# Reading a nanobody interface, replacement by replacement

The target is a peptide chain release factor domain-containing protein from Chlamydiota, possibly a single domain of it.

Target sequence: MGALPEKRREPQMEEFLNHFEELQNDMLNIEQILNEREKSGSSFDTIAKELESLKEDAEDRLLDMQQLFNQNPTLFPKHTEKLLFQCNSLLQNLHPDYLSQKRWSFQARLLSDFRKNLS

Starting nanobody, numbered sequentially along the chain: QVQLQESGGGLVQPGGSLTLSCAASGYTDDLDLMGWFRQAPGKENEGVAAIYIVLDIDTYADSVKGRFTISRDNAKDTVYLRMNSLKPEDTAIYYCASEQIDYPTNLITPYWGQGTQVTVSS

Computed backbone of the complex, before any changes:
């Protein structure tokens, strides 16, 4: 009898986690760009295309994660759908008048902490 | 509209403790994030700790983990920041902040308090 494997993720959870990891990367990149803009004093126009590209990737990830959630909601921890909605709401507020780079550090930390529940 | 009022700041010696509170009033439905930011002289504003109310998740800056605890009274619209093992580098104006989400439109409205001074000095 071989060694028992560690707890296995369902394939849907594994695909969800792949999208989640990329969303985390997008949020960290957004935070980094905003921090560098504040340090340099650059106008928002210099970073707008890069931010829009990250926003679009993150929105695509959130859409895919929502579809995976909908296929089997009980597979996921409590509040998974609310987290997806909260992330989308923050992305819709990616605007120079409402954005604080310090706010995005909380978002990156939130995602890291929530990931611990996705096993 | 939401109003935030901080209290509990003051002068303490290194190693001391303080508890900050932030009371929210007005139309407080749909508040999601409540938390604390701080700004020291000559430094950028920094996120310290926050509660995501709907998610029931707390988050902390690395510099305060293990020393600070954020909490919320579920019966009140009040959050607390218990600060232990205070260091001179914790000296700052501490601001309460919150975000209100209008779910039909996904608009986020931020609110800020006036700030409370914390000074850690011998």
């Amino acid at each position: 009898m071989g060694a028992l494997p560690e707890k296995r993720r369902e394939p849907q959870m594994e695909e969800f986690l792949n999208h989640f990891e990329e969303l985390q990367n997008d949020m960290l990149n957004i935070e980094q760009i905003l921090n560098e803009r504040e340090k340099s004093g650059s106008s928002f126009d210099t970073i707008a295309k890069e931010l829009e590209s990250l926003k679009e990737d993150a929105e695509d990830r959130l859409l895919d994660m929502q579809q995976l959630f909908n296929q089997n909601p009980t597979l996921f921890p409590k509040h998974t759908e609310k987290l997806l909605f909260q992330c989308n709401s923050l992305l819709q507020n990616l605007h120079p008048d409402y954005l604080s780079q310090k706010r995005w550090s909380f978002q990156a930390r939130l995602l890291s902490d929530f990931r611990k529940n996705l096993s | 509209q939401v109003q935030l009022q901080e209290s509990g700041g003051g002068l303490v010696q290194p190693g001391g403790s303080l508890t900050l509170s932030c009371a929210a009033s007005g139309y407080t439905d749909d508040l999601d994030l409540m938390g604390w930011f701080r700004q020291a002289p000559g430094k950028e504003n920094e996120g310290v700790a926050a509660i995501y109310i709907v998610l029931d998740i707390d988050t902390y800056a690395d510099s305060v983990k293990g020393r600070f605890t954020i909490s919320r009274d579920n019966a009140k619209d009040t959050v607390y920041l218990r600060m232990n093992s205070l260091k001179p580098e914790d000296t700052a104006i501490y601001y309460c902040a919150s975000e209100q989400i209008d779910y039909p439109t996904n608009l986020i409205t931020p609110y800020w308090g006036q700030g409370t001074q914390v000074t850690v000095s011998s």

Every structure and outcome here is a computed prediction, and no binding was measured.

## Step 1: D58G/N106T

Which better describes the modelled D58G/N106T variant: a stronger binder than the starting design, or a weaker one?

Prediction: A far weaker one. In CDR3, Asn106 lies against target Phe85 and hydrogen-bonds to target Ser89 and Asn93, while Asp58 in CDR2 only grazes target Asp113. The variant cannot be placed reliably, and neither replacement can be singled out. The starting sequence remains the working design.

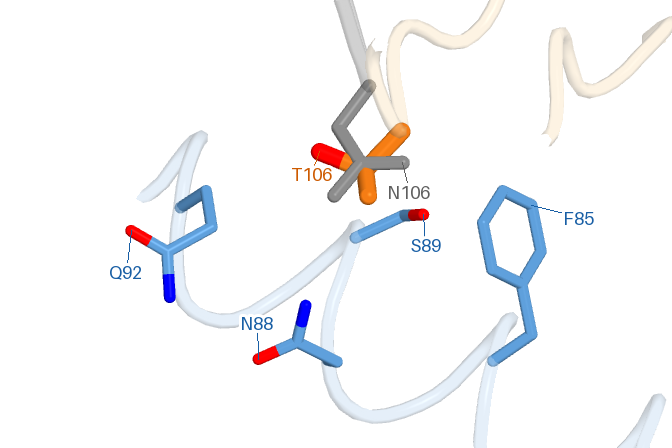
N106T, with the old side chain gray, the new one orange, and target Phe85, Ser89 and Gln92 blue. Only one of the repeated predictions is pictured each time, with dashes for its possible hydrogen bonds; the discussion ignores those that don't recur across predictions.

## Step 2: L55D/I57V

Does computed binding rise after L55D/I57V?

Prediction: No, it falls sharply. These CDR2 residues share target Leu110, with Leu55 also covering target Lys82 and Leu83, and Ile57 reaching target Phe114. No convincing complex emerges, perhaps because a carboxylate and a shortened side chain suit this largely hydrophobic patch poorly.

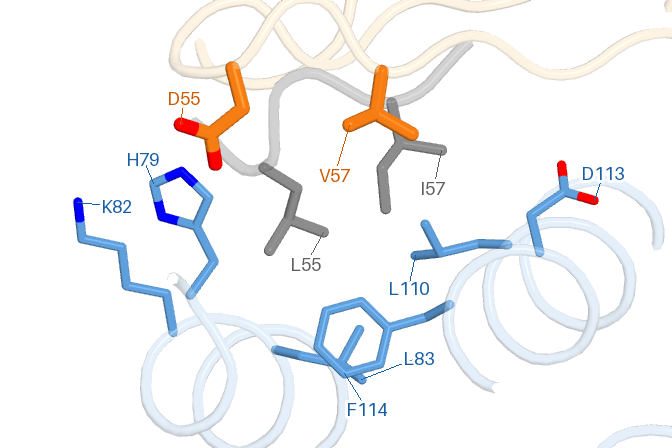
L55D/I57V laid onto the earlier pose, beside target Lys82, Leu83, Leu110 and Phe114.

## Step 3: N106D/I108E

Can N106D/I108E be expected to out-bind the working design?

Prediction: No, it falls far short. In CDR3, Ile108 rests against target Ser89, Leu90 and Asn93, next to the Asn106 contacts. The variant's placement is uncertain. Burying two acids against these uncharged residues would plausibly be costly.

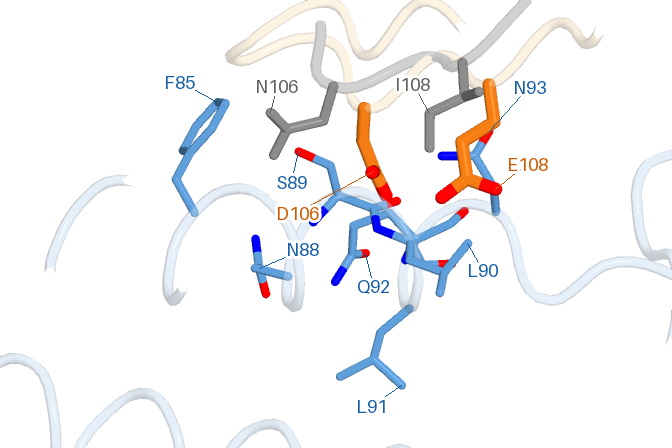
N106D/I108E laid onto the earlier pose, beside target Phe85, Ser89, Leu90 and Asn93.

## Step 4: L55T

Is L55T worth pursuing for predicted binding?

Prediction: No, it binds much worse. This replacement alone leaves no dependable docking arrangement. Threonine is shorter and more polar than leucine, so it probably cannot span target Lys82, Leu83 and Leu110.

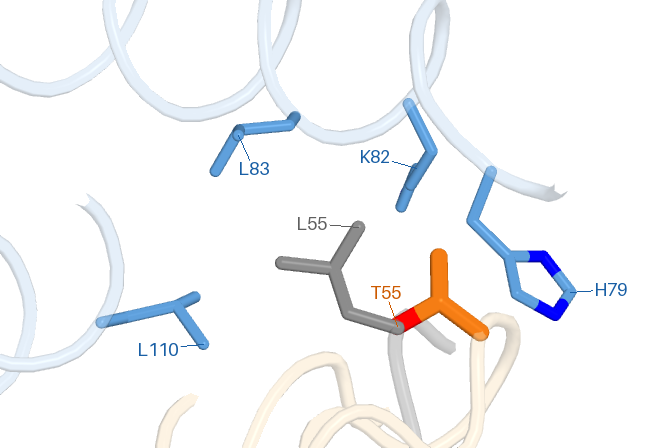
L55T with target His79, Lys82, Leu83 and Leu110.

## Step 5: I108L

Suppose I108L were present. Would the modelled nanobody become a poorer binder?

Prediction: Yes, a poorer one. Leucine keeps target Leu90 but gives up target Ser89 and Asn93, including a backbone hydrogen bond to the latter. Binder Glu44 loses its salt bridge with target Lys102, though binder Tyr60 gains a backbone hydrogen bond to target Arg109. Since leucine and isoleucine are isomers, shape appears to matter here.

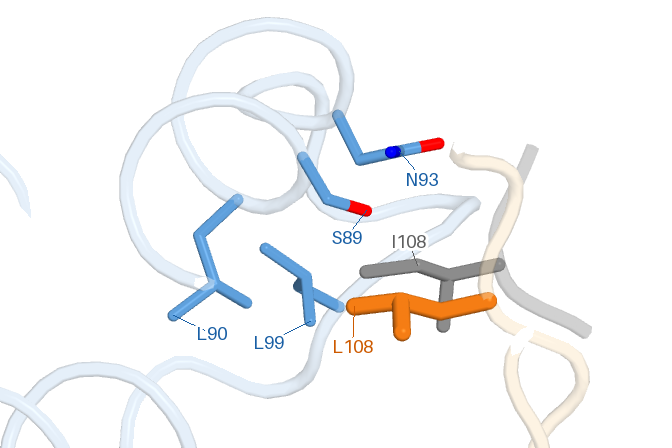
I108L with target Ser89, Leu90, Asn93 and Leu99.

## Step 6: Y52G/N106K

What is the expected binding outcome of Y52G/N106K?

Prediction: Probably greatly diminished binding. In CDR2, Tyr52 meets three target residues, hydrogen-bonding to Arg103 and the Phe106 backbone and leaning on Leu110. Glycine removes that ring, while lysine brings length and charge near target Ser89. Either could explain why no clear complex emerges.

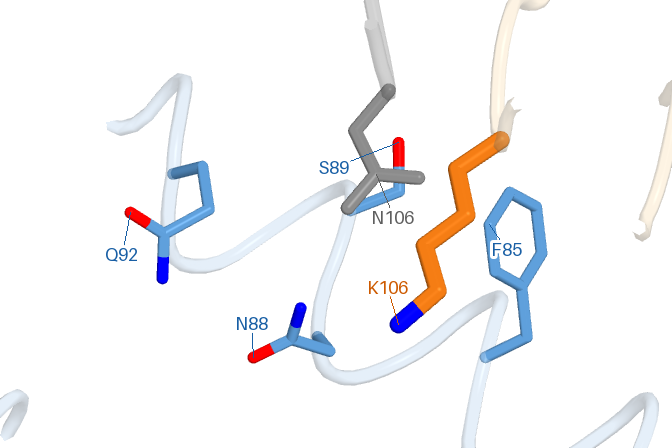
N106K with target Phe85, Asn88, Ser89 and Gln92.

## Step 7: V54I/E99F

Is V54I/E99F modelled as a stronger binder than the working design, or a weaker one?

Prediction: A much weaker one. Val54 in CDR2 touches target Lys82, and Glu99 in CDR3 forms a salt bridge with target Arg103. Phenylalanine cannot make that bridge, but with two replacements and an uncertain structure, the cause stays open.

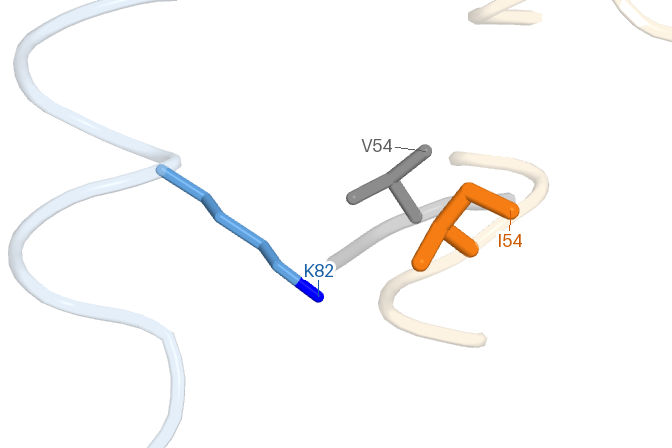
V54I laid onto the earlier pose, beside target Lys82.

## Step 8: Y52A

Does predicted binding rise after Y52A?

Prediction: No, it falls steeply. Trimming Tyr52 is enough to leave the nanobody without a trustworthy placement. A methyl group presumably cannot fill the ring's space among target Arg103, Phe106 and Leu110.

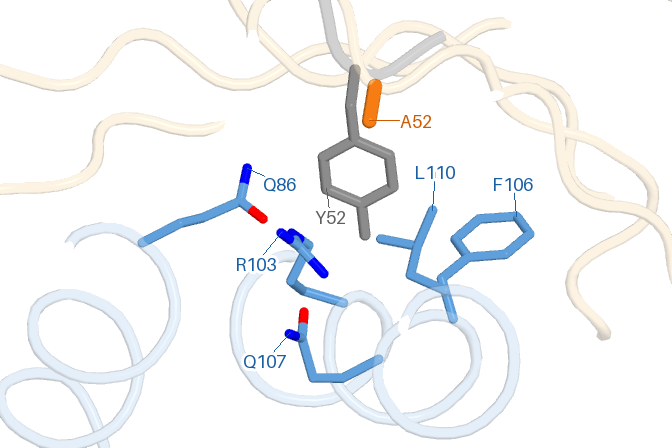
Y52A with target Arg103, Phe106 and Leu110.

## Step 9: L33I/D58A

Can the modelled L33I/D58A variant out-bind the working design?

Prediction: No, it falls short. Leu33 in CDR1 sits against target Arg103, and binder Asp58 scarcely reaches target Asp113. The new contacts are unresolved, and the modest old ones offer little explanation.

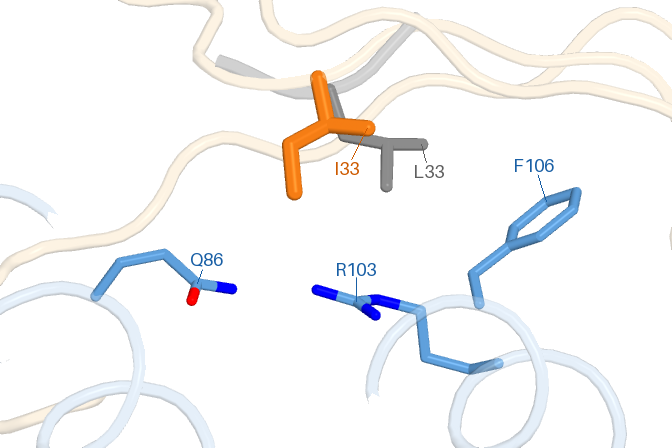
L33I laid onto the earlier pose, beside target Gln86, Arg103 and Phe106.

## Step 10: V54D/Q100R

Is V54D/Q100R worth pursuing for computed binding?

Prediction: Yes, it binds better. Asp54 keeps valine's contact with target Lys82, adding a salt bridge to it and a backbone hydrogen bond to target His79. Neither glutamine nor arginine at CDR3 position 100 consistently meets the target. Binder Glu44, Asn45 and Asn106 gain packing against target Lys39, Lys102 and Gln92, respectively. Charge pairing may help, but the replacements are not tested separately. Both enter the working design.

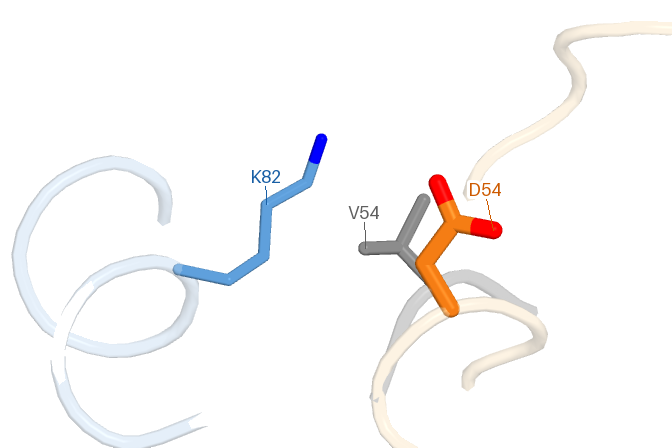
V54D with target Lys82.

## Step 11: L33V/L55H

Suppose L33V/L55H were present. Would we expect a poorer binder?

Prediction: Yes, a far poorer one. Valine shortens the side chain facing target Arg103, and histidine brings a polar ring toward target Leu83 and Leu110. The complex is poorly defined. Step 4 makes losing Leu55 a likely contributor.

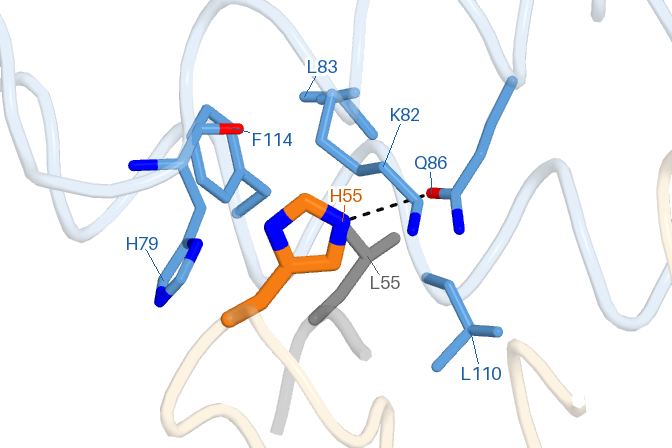
L55H with target Lys82, Leu83, Leu110 and Phe114.

## Step 12: A50F

What binding outcome should we expect from A50F?

Prediction: Probably about unchanged binding. Both side chains at this CDR2 position touch target Phe106. Binder Thr59 gains contact with that ring while binder Phe37 loses it, and binder Asn45 loses packing against target Lys102. The bulk seems merely to redistribute contacts, and Ala50 stays.

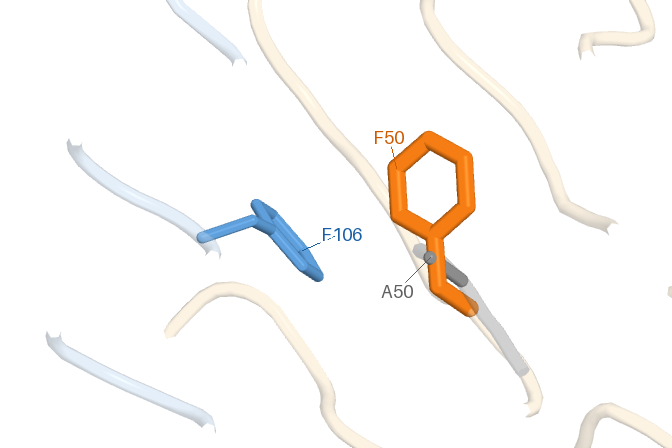
A50F with target Phe106.

## Step 13: L33S/I108A

Which better describes L33S/I108A as modelled: stronger than the working design, or weaker?

Prediction: Far weaker. Leu33 meets target Arg103, and Ile108 now lies against target Leu90, Asn93 and Tyr98. Shrinking both leaves no credible docked structure. Step 5 casts suspicion on position 108, without clearing Ser33.

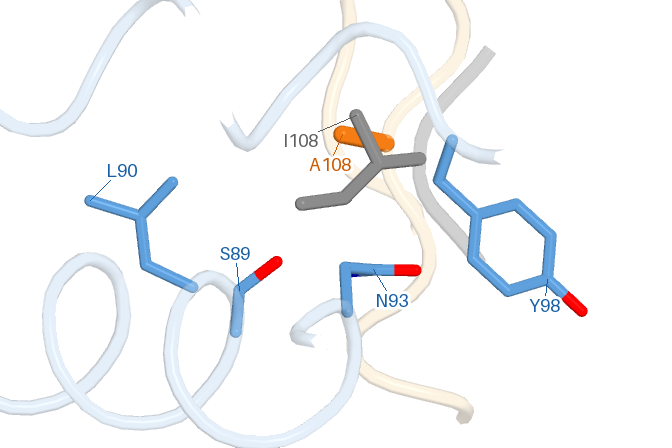
I108A with target Ser89, Leu90, Asn93 and Tyr98.

## Step 14: L107R

Does modelled binding rise after L107R?

Prediction: Yes, it rises. Neither residue at this CDR3 position holds a lasting contact with the target, although binder Thr59 regains target Phe106. The contacts do not really explain the gain; arginine may simply suit a solvent-facing site. L107R joins the working design.

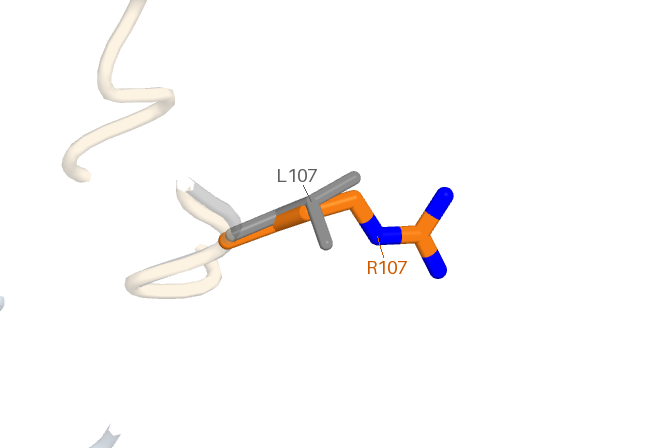
L107R, with no target residue near enough to draw.

## Step 15: S98Y/Y103V

Can S98Y/Y103V be expected to out-bind the working design?

Prediction: No, it trails by a wide margin. In CDR3, Tyr103 spans target Lys82, Phe85 and Gln86, of which valine keeps only Phe85. Position 98 has no regular partner before or after. Binder Asn106 loses target Gln92, while binder Ile108 regains its backbone hydrogen bond to target Asn93. Reduced coverage is a plausible cause, though Tyr98 could also disturb the loop.

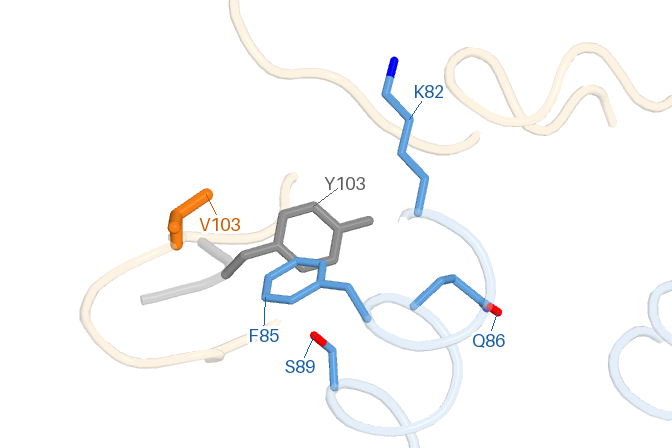
Y103V with target Lys82, Phe85, Gln86 and Ser89.

## Step 16: Y103G

Is Y103G worth pursuing for predicted binding?

Prediction: No, it binds worse. Of the tyrosine's partners, glycine only brushes target Phe85. Other losses include the salt bridge from binder Asp54 to target Lys82. Binder Ile101 picks up target Phe85 and Ser89, which may partly make up for the missing ring.

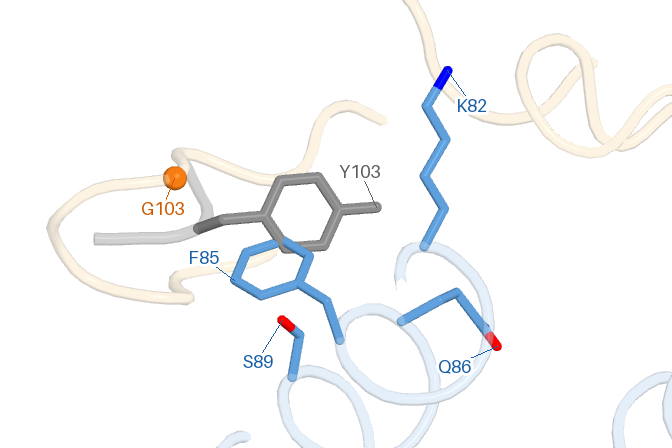
Y103G with target Lys82, Phe85, Gln86 and Ser89.

## Step 17: N106M

Suppose N106M were present. Would computed binding be poorer?

Prediction: Yes, poorer. Methionine still touches target Ser89 and Gln92 and keeps the backbone hydrogen bond to target Asn93, but the hydrogen bond to Ser89 disappears. Binder Thr59 also loses its hydrogen bond to target Asp113, while binder Tyr52 regains its own to target Arg103 and Phe106. A small amide seems the better match for the serine hydroxyl.

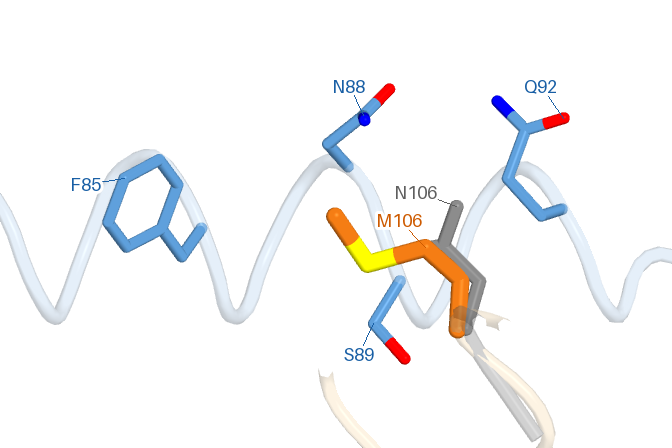
N106M with target Phe85, Asn88, Ser89 and Gln92.

## Step 18: D32S/L33A

What is the expected binding outcome of D32S/L33A?

Prediction: Probably improved binding. In CDR1, Asp32 skims target Lys82 and Leu33 rests on target Arg103, whereas neither smaller residue reliably reaches the target. Binder Asp54 also loses its salt bridge. These losses do not explain the gain, and neither replacement can be credited alone. Both are kept.

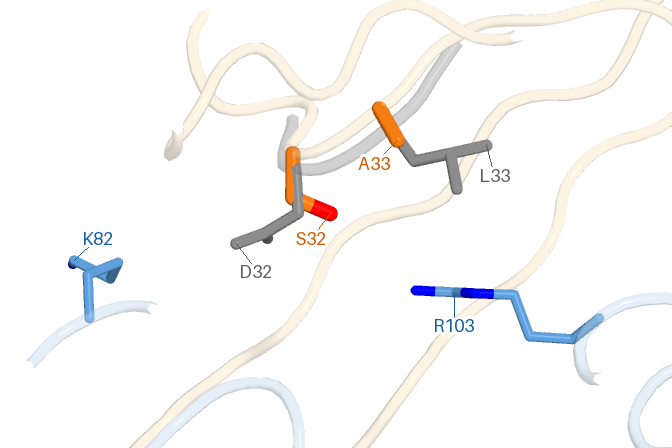
D32S/L33A with target Lys82 and Arg103.

## The resulting design

The best design overall carries D32S/L33A/V54D/Q100R/L107R. It is predicted to bind far better than the start, with a confidently modelled interface.

Final sequence: QVQLQESGGGLVQPGGSLTLSCAASGYTDDLSAMGWFRQAPGKENEGVAAIYIDLDIDTYADSVKGRFTISRDNAKDTVYLRMNSLKPEDTAIYYCASERIDYPTNRITPYWGQGTQVTVSS

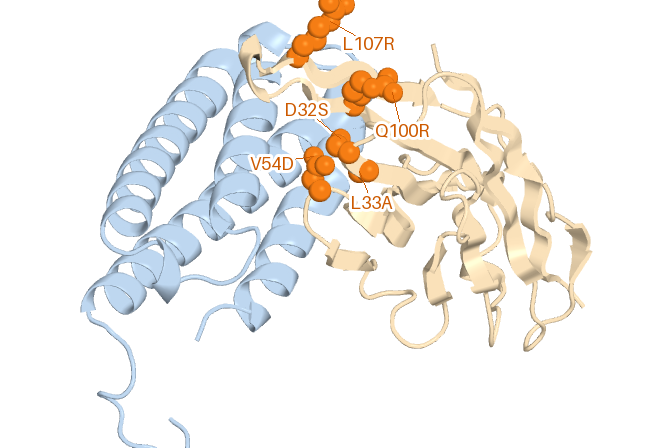
The final complex, with the target pale blue, the binder pale orange and side chains that differ from the start as orange spheres.

## What does this target want from a binder?

In CDR2, the predictions favor aromatic Tyr52 and aliphatic Leu55 and Ile57 over the patch formed by target Leu83, Leu110 and Phe114. Single replacements support the first two. Beside them, Asp54 keeps its backbone hydrogen bond to target His79, although its salt bridge appears dispensable.

In CDR3, they favor a broad ring at 103 over target Phe85, a small hydrogen-bonding amide at 106 for target Ser89, and isoleucine's shape at 108 against target Leu90 and Asn93. Acidic Glu99 pairs with target Arg103, though it is never tested alone.

The predictions argue against shrinking Tyr52 or Tyr103, making position 55 polar, or replacing Asn106 or Ile108, and extra bulk at 50 brings no gain. They leave most room for change where direct contact is slight, favoring arginine at 107, Arg100 together with Asp54, and the small pair Ser32 and Ala33.